The surface that the binder covered on this target, an OmpH family outer membrane protein from Myxococcota, was mostly helical: a patch of leucines and aromatic rings with charged and polar side chains around it. Against it lay a 77-residue minibinder with two helices at the interface.

The target sequence: MNRYLALGCLGLGLMVSPLLSGMATSAVPAPKIGVIDIDSTLSTTPAGKRANDSFEKTRKAKQSELDKKQEELKKADADLDKQKAVLKPDVYAQKRQELEKKFVELQQVYVKLERDLAGERTKLIQDLLKQASPKVEALAKAEGVNIILDREAVVWADKAVDLTAKLNAEMK

The starting binder: PSFRLLLEIFFAMQKARRKVRDALYEILDKAGGNSNVIKDVRKAEKEFDKLFTALLKALFALMRRDEEEEEKEEKKQ

Backbone model:
């Protein structure tokens, strides 16, 4: 398919005639899609492993804090149960109310822990994507790809469009 | 079946959560970069977290009802 060469003149503008123009090629290449598995990049590259190790360290530290509060509450409950027969009713009721308040605080600690870990995981993925972004762009240009999708965003993709191994080779 | 039962359920749920997460982490650590194993473990982790969050929300709702019932009994003087 040849592009138009300059053609004869029009009566007014002397423009190229489009009489044979049914065969123009688009200047934009046909869409070519690539697929990258970000989970693989996160889990199989040195950069991804360092990030995962940091996340697990944070998770274990937060879990340890929660475990200590749970043990304290468990011990306090057991101690109060042993004292029930010998405490005056109003003293037992007061200690029971203090225990229930500690449990409400523990629920709040748990909810915050889960929210913080979800945020850490999101930040980890975002940071990895920032590190990968210039490499993904260079890979797309080298492969002639116009769009790269995360594998989780597609229902199915042929392995021929999978660029994950090439990206992972660039991730240190 | 009140506060102590709900507290025991909460402790049991947390113990199970710790065991599941430790097992998943051990599998990830031993996966040696096997992408298929890693993906399956991550999916299992996501599904477990969804289920656990739903169960915990239900437990908190039961505990709130239990507090309200105890308050009403104390005010019947």
């Amino acid at each position: 398919m040849n592009r138009y060469l300059a053609l004869g003149c029009l009566g007014l503008g002397l423009m190229v005639s489009p009489l044979l123009s049914g065969m123009a090629t688009s200047a934009v290449p046909a869409p070519k899609i690539g697929v990258i598995d970000i989970d693989s990049t996160l889990s199989t590259t040195p950069a991804g492993k360092r990030a995962n190790d940091s996340f697990e360290k944070t998770r274990k530290a937060k879990q340890s804090e929660l475990d200590k509060k749970q043990e304290e509450l468990k011990k306090a409950d057991a101690d109060l149960d042993k004292q029930k027969a010998v405490l005056k009713p109003d003293v037992y009721a007061q200690k029971r109310q203090e225990l229930e308040k500690k449990f409400v605080e523990l629920q709040q600690v748990y909810v915050k822990l889960e929210r913080d870990l979800a945020g850490e995981r999101t930040k980890l993925i975002q940071d990895l994507l920032k590190q990968a972004s210039p490499k993904v762009e260079a890979l797309a240009k080298a492969e002639g790809v116009n769009i790269i999708l995360d594998r989780e965003a597609v229902v199915w993709a042929d392995k021929a469009v999978d660029l994950t191994a090439k990206l992972n080779a660039e991730m240190k | 079946p009140s506060f102590r039962l709900l507290l025991e359920i909460f402790f049991a749920m947390q113990k199970a959560r710790r065991k599941v997460r430790d097992a998943l982490y051990e599998i990830l650590d031993k996966a040696g970069g096997n992408s298929n194993v890693i993906k399956d473990v991550r999916k299992a982790e996501k599904e477990f977290d969804k289920l656990f969050t739903a169960l915990l929300k239900a437990l908190f709702a039961l505990m709130r009802r239990d507090e309200e019932e105890e308050e009403k009994e104390e005010k019947k003087q």

Every structure and binding effect here was computed, so treat them as plausible guesses rather than measurements.

The binder's first helix ran from the target's F103 and L73 toward its R59 and E56, while the second passed its Y110 and R121. Each trial altered the best design so far, which I'll call the parent sequence. Substitutions always refer to the binder.

## Trial 1: R4→K

We began with R4→K, early in the first helix, where the arginine formed a salt bridge with the target's D77. The substitution was predicted to be tolerated. Lysine kept that bridge and also reached the target's D81, while some packing elsewhere slipped. Either positive side chain apparently suited this acidic spot, and the parent sequence stayed.

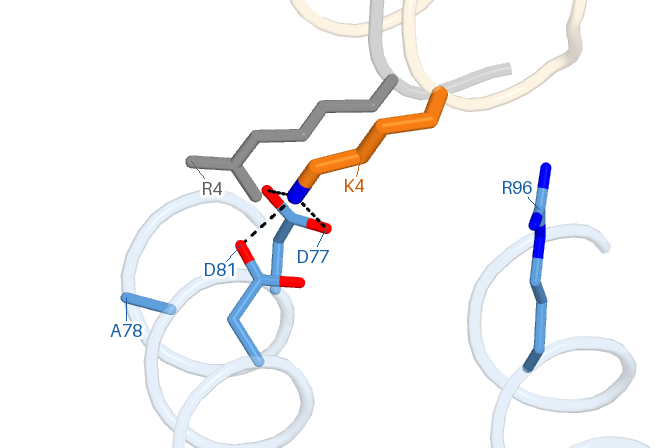
R4→K near target D77 and D81, with the old side chain gray, the new one orange and target residues blue. Only one of the repeated predictions is pictured each time, with dashes for its possible hydrogen bonds; the text goes by what most predictions agree on, which may be fewer bonds.

## Trial 2: R21→P

Farther along that helix, R21→P replaced an arginine lying against the target's R59, positive beside positive. Predicted binding was unchanged. Proline only grazed R59. Relief from repulsion may have offset the lost packing and the strain proline usually puts on a helix.

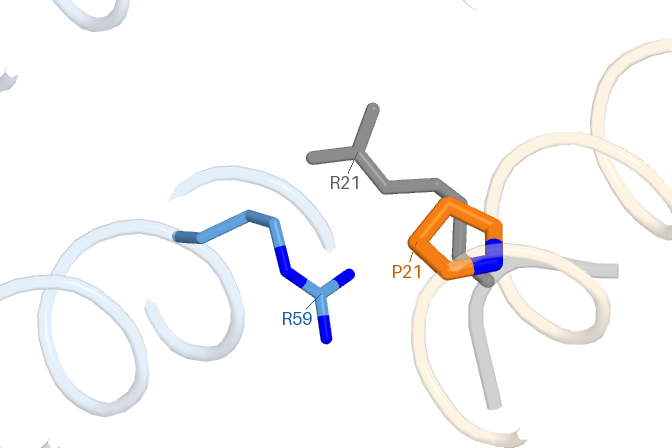
R21→P beside target R59.

## Trial 3: K46→R + E70→Q

In the second helix, K46→R + E70→Q altered a lysine paired with the target's E152 and a glutamate that bridged to its R96 but sat near its E100. Together they were predicted to be tolerated. Neither new residue kept a lasting contact, suggesting that these outlying salt bridges contributed little.

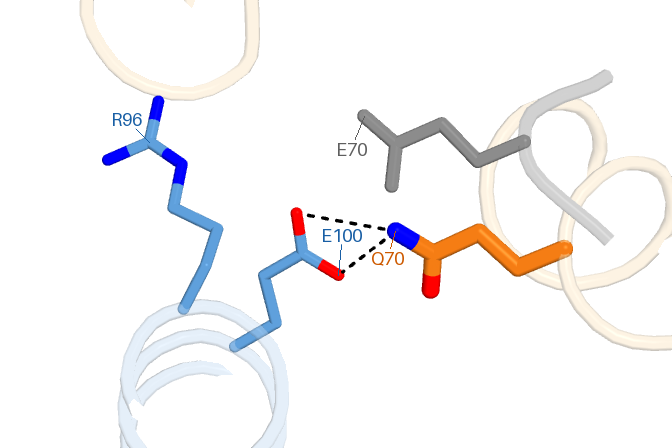
E70→Q with target R96 and E100.

## Trial 4: R4→K + F52→Y

R4→K + F52→Y changed the arginine paired with the target's D77 and a second-helix phenylalanine resting on its Y110. This variant was expected to be a weaker binder. It could not be placed reliably, so I can't describe its contacts. Since R4→K alone had been tolerated, suspicion fell on the tyrosine, whose hydroxyl may have fitted poorly in a nonpolar contact.

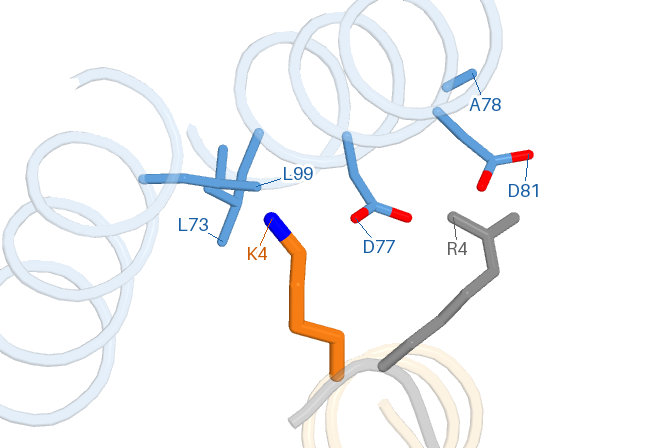
R4→K, laid onto the parent sequence's pose, near target D77 and D81.

## Trial 5: F10→Y + Q14→V

Next came F10→Y + Q14→V in the first helix. The phenylalanine had leaned on the target's Q70, F103 and L106, and the glutamine on its Q70 and Y110. Predicted binding stayed about level. Tyrosine preserved the ring's packing and added a hydrogen bond to Q70, whereas valine hardly reached Q70 and lost Y110. Gain and loss may have cancelled.

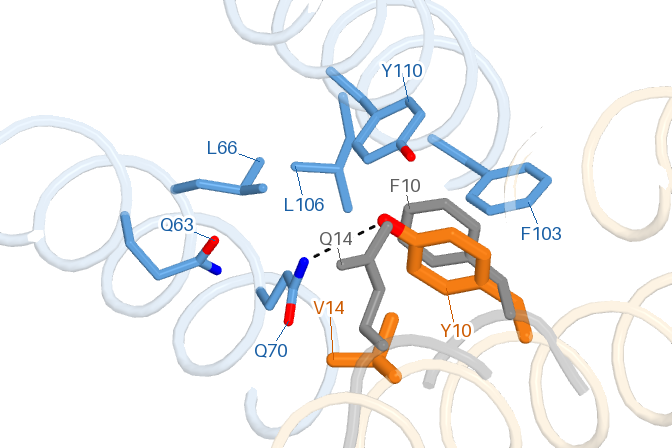
F10→Y + Q14→V among target Q70, F103, L106 and Y110.

## Trial 6: R4→L + R17→F

R4→L + R17→F made two first-helix arginines hydrophobic. R4 had paired with the target's D77, while R17 had hydrogen-bonded to its Q63 and formed a salt bridge with its E114. The combination was computed to be unfavorable, and no dependable binding arrangement emerged. Phenylalanine could not supply R17's polar interactions, a possible cause, but this trial could not separate the substitutions.

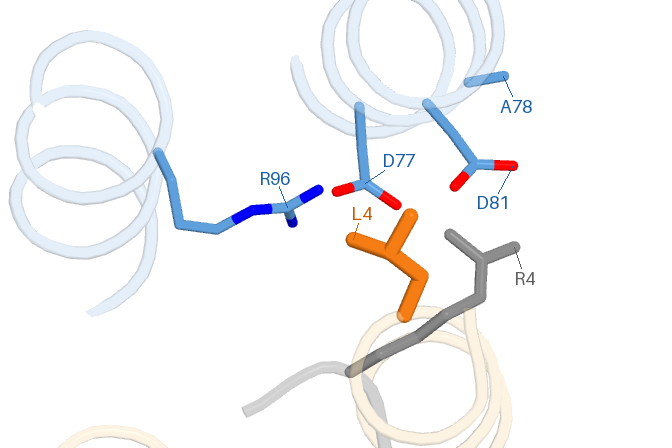
R4→L near target D77, D81 and R96.

## Trial 7: E70→D

E70→D shortened the second-helix glutamate that sat between attraction to the target's R96 and repulsion from its E100. The change was computed to be neutral. Aspartate lost the bridge and remained near E100, again suggesting that little depended on this position.

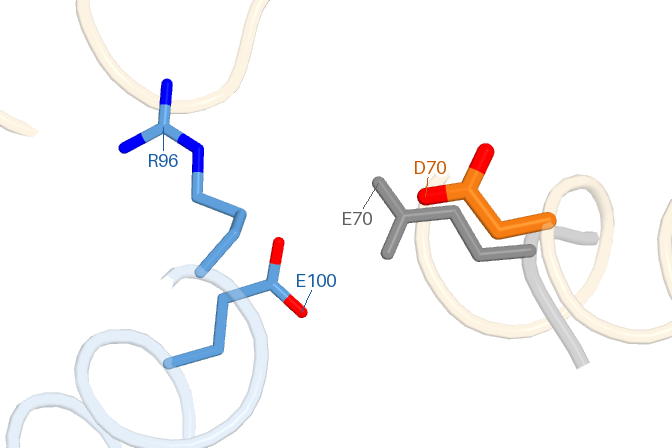
E70→D with target R96 and E100.

## Trial 8: L7→M

L7→M changed a first-helix leucine nestled against the target's L73, D77 and F103. It was predicted to be advantageous, and the variant became the parent sequence. Methionine retained D77 and F103, and the binder's F11 now reached F103 too, though its F3 and F10 lost some packing. The contacts alone don't explain the gain; perhaps the flexible, unbranched side chain let the neighboring rings settle better.

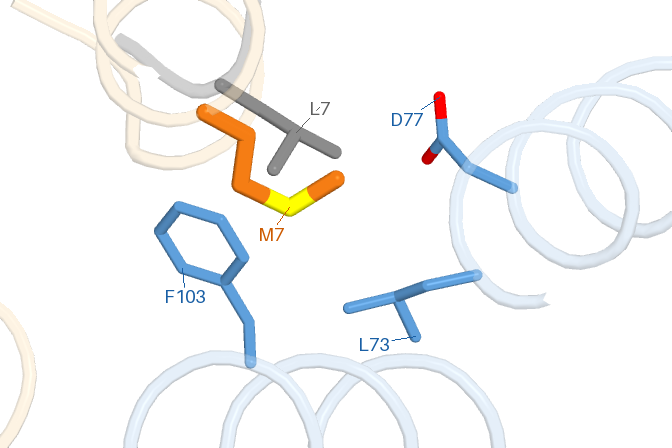
L7→M against target L73, D77 and F103.

## Trial 9: F3→A + E45→A

With methionine in place, F3→A + E45→A trimmed a first-helix ring lying on the target's E100 and F103, and a second-helix glutamate that now only brushed its R121. Predicted binding was reduced, and the variant had no trustworthy placement. Losing the ring seemed the likelier cause, given its closer contact, though neither substitution was tested alone.

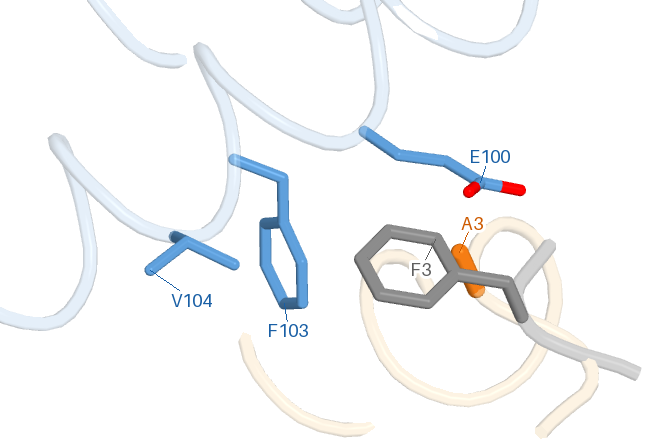
F3→A near target E100, F103 and V104.

## Trial 10: E74→N

Near the end of the second helix, E74→N replaced a glutamate hydrogen-bonded to the target's Q97. This was predicted to be tolerated. The shorter asparagine scarcely met Q97, so that peripheral bond was probably dispensable.

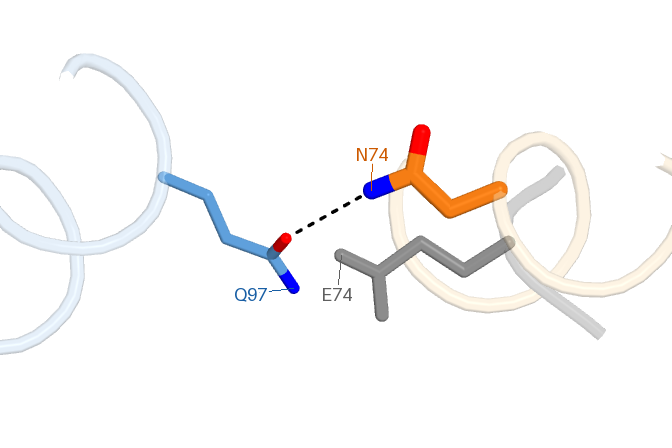
E74→N beside target Q97.

## Trial 11: F3→W + E70→D

F3→W + E70→D enlarged the ring on the target's E100 and F103 and shortened the glutamate near that same E100. Predicted binding was essentially unchanged. Tryptophan lay against the target's R96, L99 and E100, giving up F103, and aspartate bridged to R96. Another large aromatic residue could apparently serve at position 3, with no evident advantage.

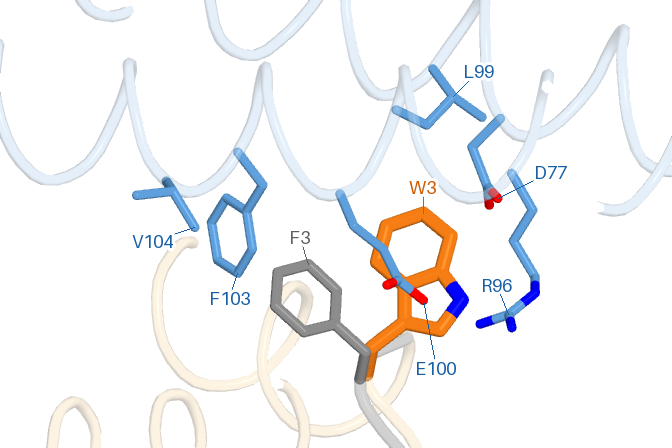
F3→W among target R96, L99, E100 and F103.

## Trial 12: F11→W + F60→W

F11→W + F60→W enlarged one ring on each helix. F11 had contacted the target's Q70, K74 and F103, and F60 its Q107 and V111. The pair was predicted to destabilize the complex. W11 shifted to the target's D67, Q70 and E71, away from F103, while W60 moved to its V104 and Q108. One or both may have been too bulky for the original seat.

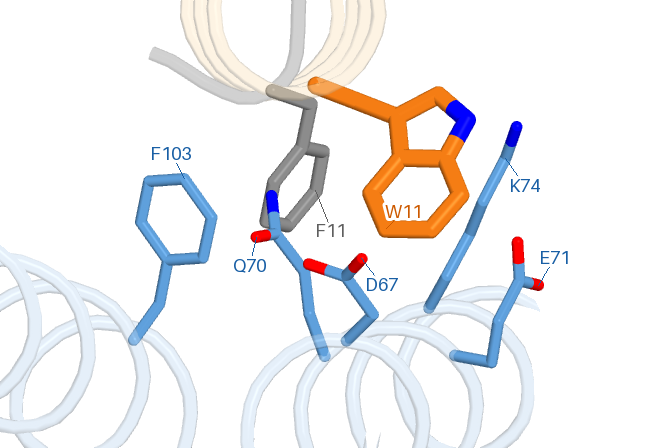
F11→W near target D67, Q70, E71, K74 and F103.

## Trial 13: R18→H

Midway along the first helix, R18→H replaced an arginine salt-bridged to the target's D67. The variant was expected to bind about as well as the parent sequence. Histidine gave up the bridge and rested against the target's Q63, so a positive charge here seemed unnecessary.

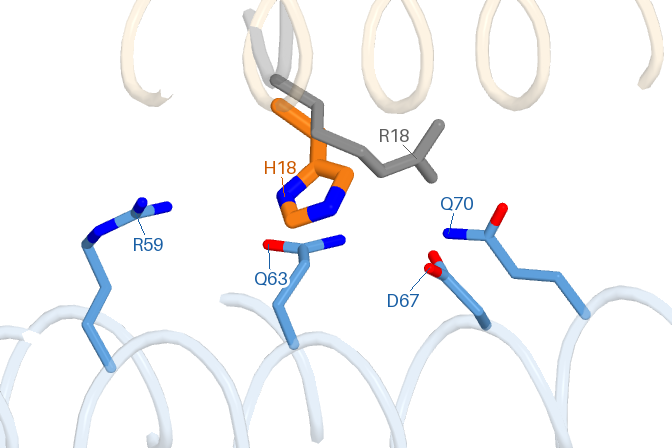
R18→H with target R59, Q63 and D67.

## Trial 14: R4→L + R21→K

R4→L + R21→K changed the arginine now bridging the target's D77 and D81 and the one close to its R59. Together they were computed to be neutral. L4 made only glancing contact with the target's D77 and R96, and K21 with its R59. The salt bridges at position 4 thus looked optional, pointing toward R17→F as the trouble in trial 6, although the parent sequence had changed since then.

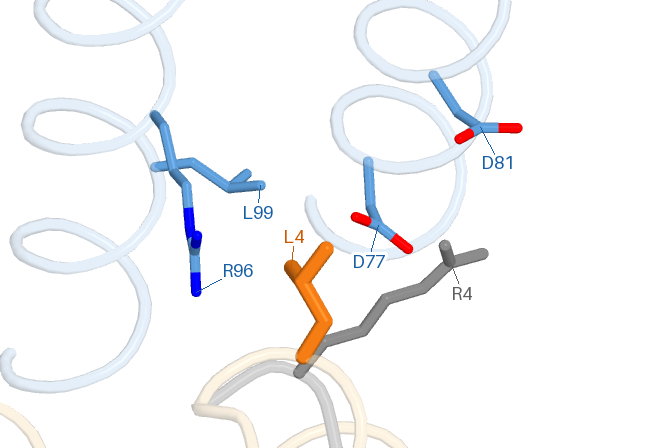
R4→L near target D77, D81, R96 and L99.

## Trial 15: F3→R + G33→W

F3→R + G33→W replaced the ring on the target's E100 and F103, along with a loop glycine that skimmed its T44. This was predicted to be damaging, and the binder's position became uncertain. Arginine may have been a poor stand-in for an aromatic ring, consistent with the alanine and tryptophan trials. Equally, the loop may have needed glycine's flexibility.

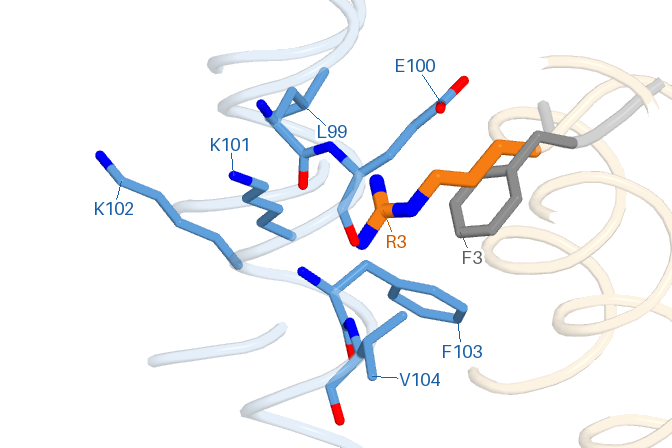
F3→R, laid onto the parent sequence's pose, near target L99, E100 and F103.

## Trial 16: Q14→T + R18→E

Q14→T + R18→E altered neighboring turns of the first helix, where the glutamine lay against the target's Y110 and the arginine paired with its D67. Predicted binding was greatly improved, and both substitutions entered the parent sequence.

Threonine kept Y110 and hydrogen-bonded to the target's Q70. Glutamate rested on the target's Q63 and formed a salt bridge with its R59, despite lying near its E114. The binder's M7 and F11 also gained contact with the target's L73 and L106, respectively. The earlier valine and histidine could offer neither that hydrogen bond nor a negative charge, so these interactions plausibly mattered, but I can't divide the credit.

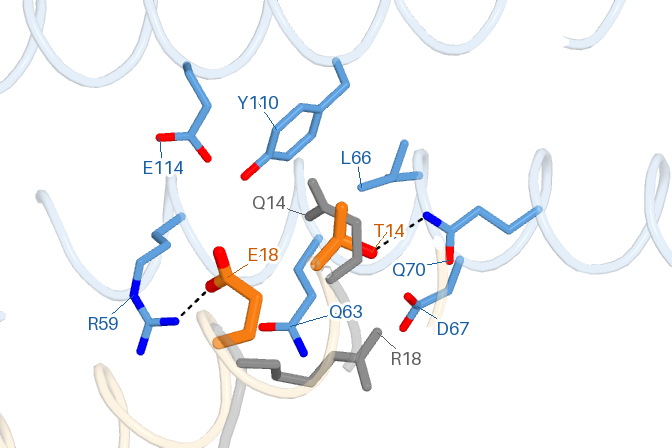
Q14→T + R18→E among target R59, Q63, D67, Q70, Y110 and E114.

## Trial 17: L6→F + S35→Y

L6→F + S35→Y enlarged two residues at the margins: a first-helix leucine just touching the target's F103, and a second-helix serine just touching its loop residue D37. The pair was computed to be favorable and was kept. F6 remained marginal. Y35, however, hydrogen-bonded to the target's D37, D39 and the backbone of S40, with its ring lying along those residues and T44. A ring tipped with a hydroxyl would suit this polar patch, making it the likelier contributor, though it was never tested alone.

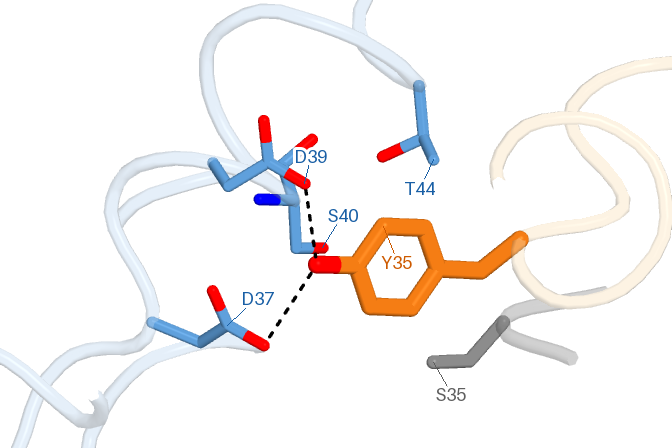
S35→Y with target D37, D39, S40 and T44.

## The resulting design

The best design carried L6→F + L7→M + Q14→T + R18→E + S35→Y. It was expected to be a much stronger binder than the starting design, and its interface was modelled with confidence.

Its sequence: PSFRLFMEIFFAMTKAREKVRDALYEILDKAGGNYNVIKDVRKAEKEFDKLFTALLKALFALMRRDEEEEEKEEKKQ

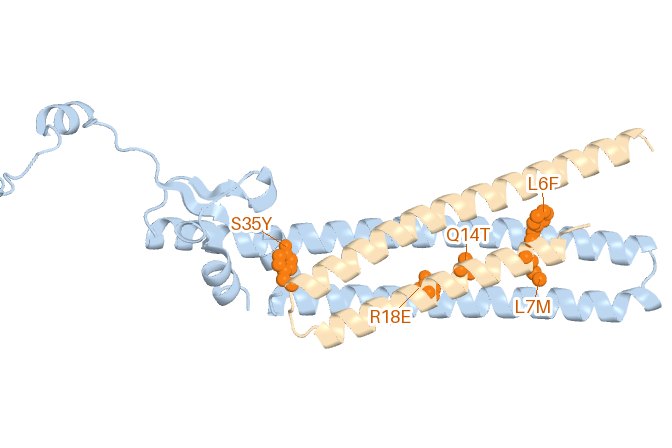
The whole final complex, with the target pale blue, the binder pale orange and side chains differing from the start as orange spheres.

So what did this target want? The predictions favored hydrophobic cover over its L73, L99, F103, L106 and Y110. On the binder, that meant an aromatic ring at 3, methionine at 7, phenylalanine or tyrosine at 10, and phenylalanines at 11, 52 and 60, supported by the untested L56 and M63.

Around that core, they favored matched polar groups: threonine at 14 for the target's Q70, together with glutamate at 18 for its R59; arginine retained at 17 for its E114; and probably tyrosine at 35 for its D37 and D39. Binder positions 4, 21, 46, 70 and 74 were forgiving, so a modelled salt bridge or hydrogen bond was not always worth defending.

The predictions argued against alanine or arginine at 3, phenylalanine at 17, tyrosine at 52, and tryptophan at 11, 33 or 60. Each warning came from a paired substitution, however, and remained tentative.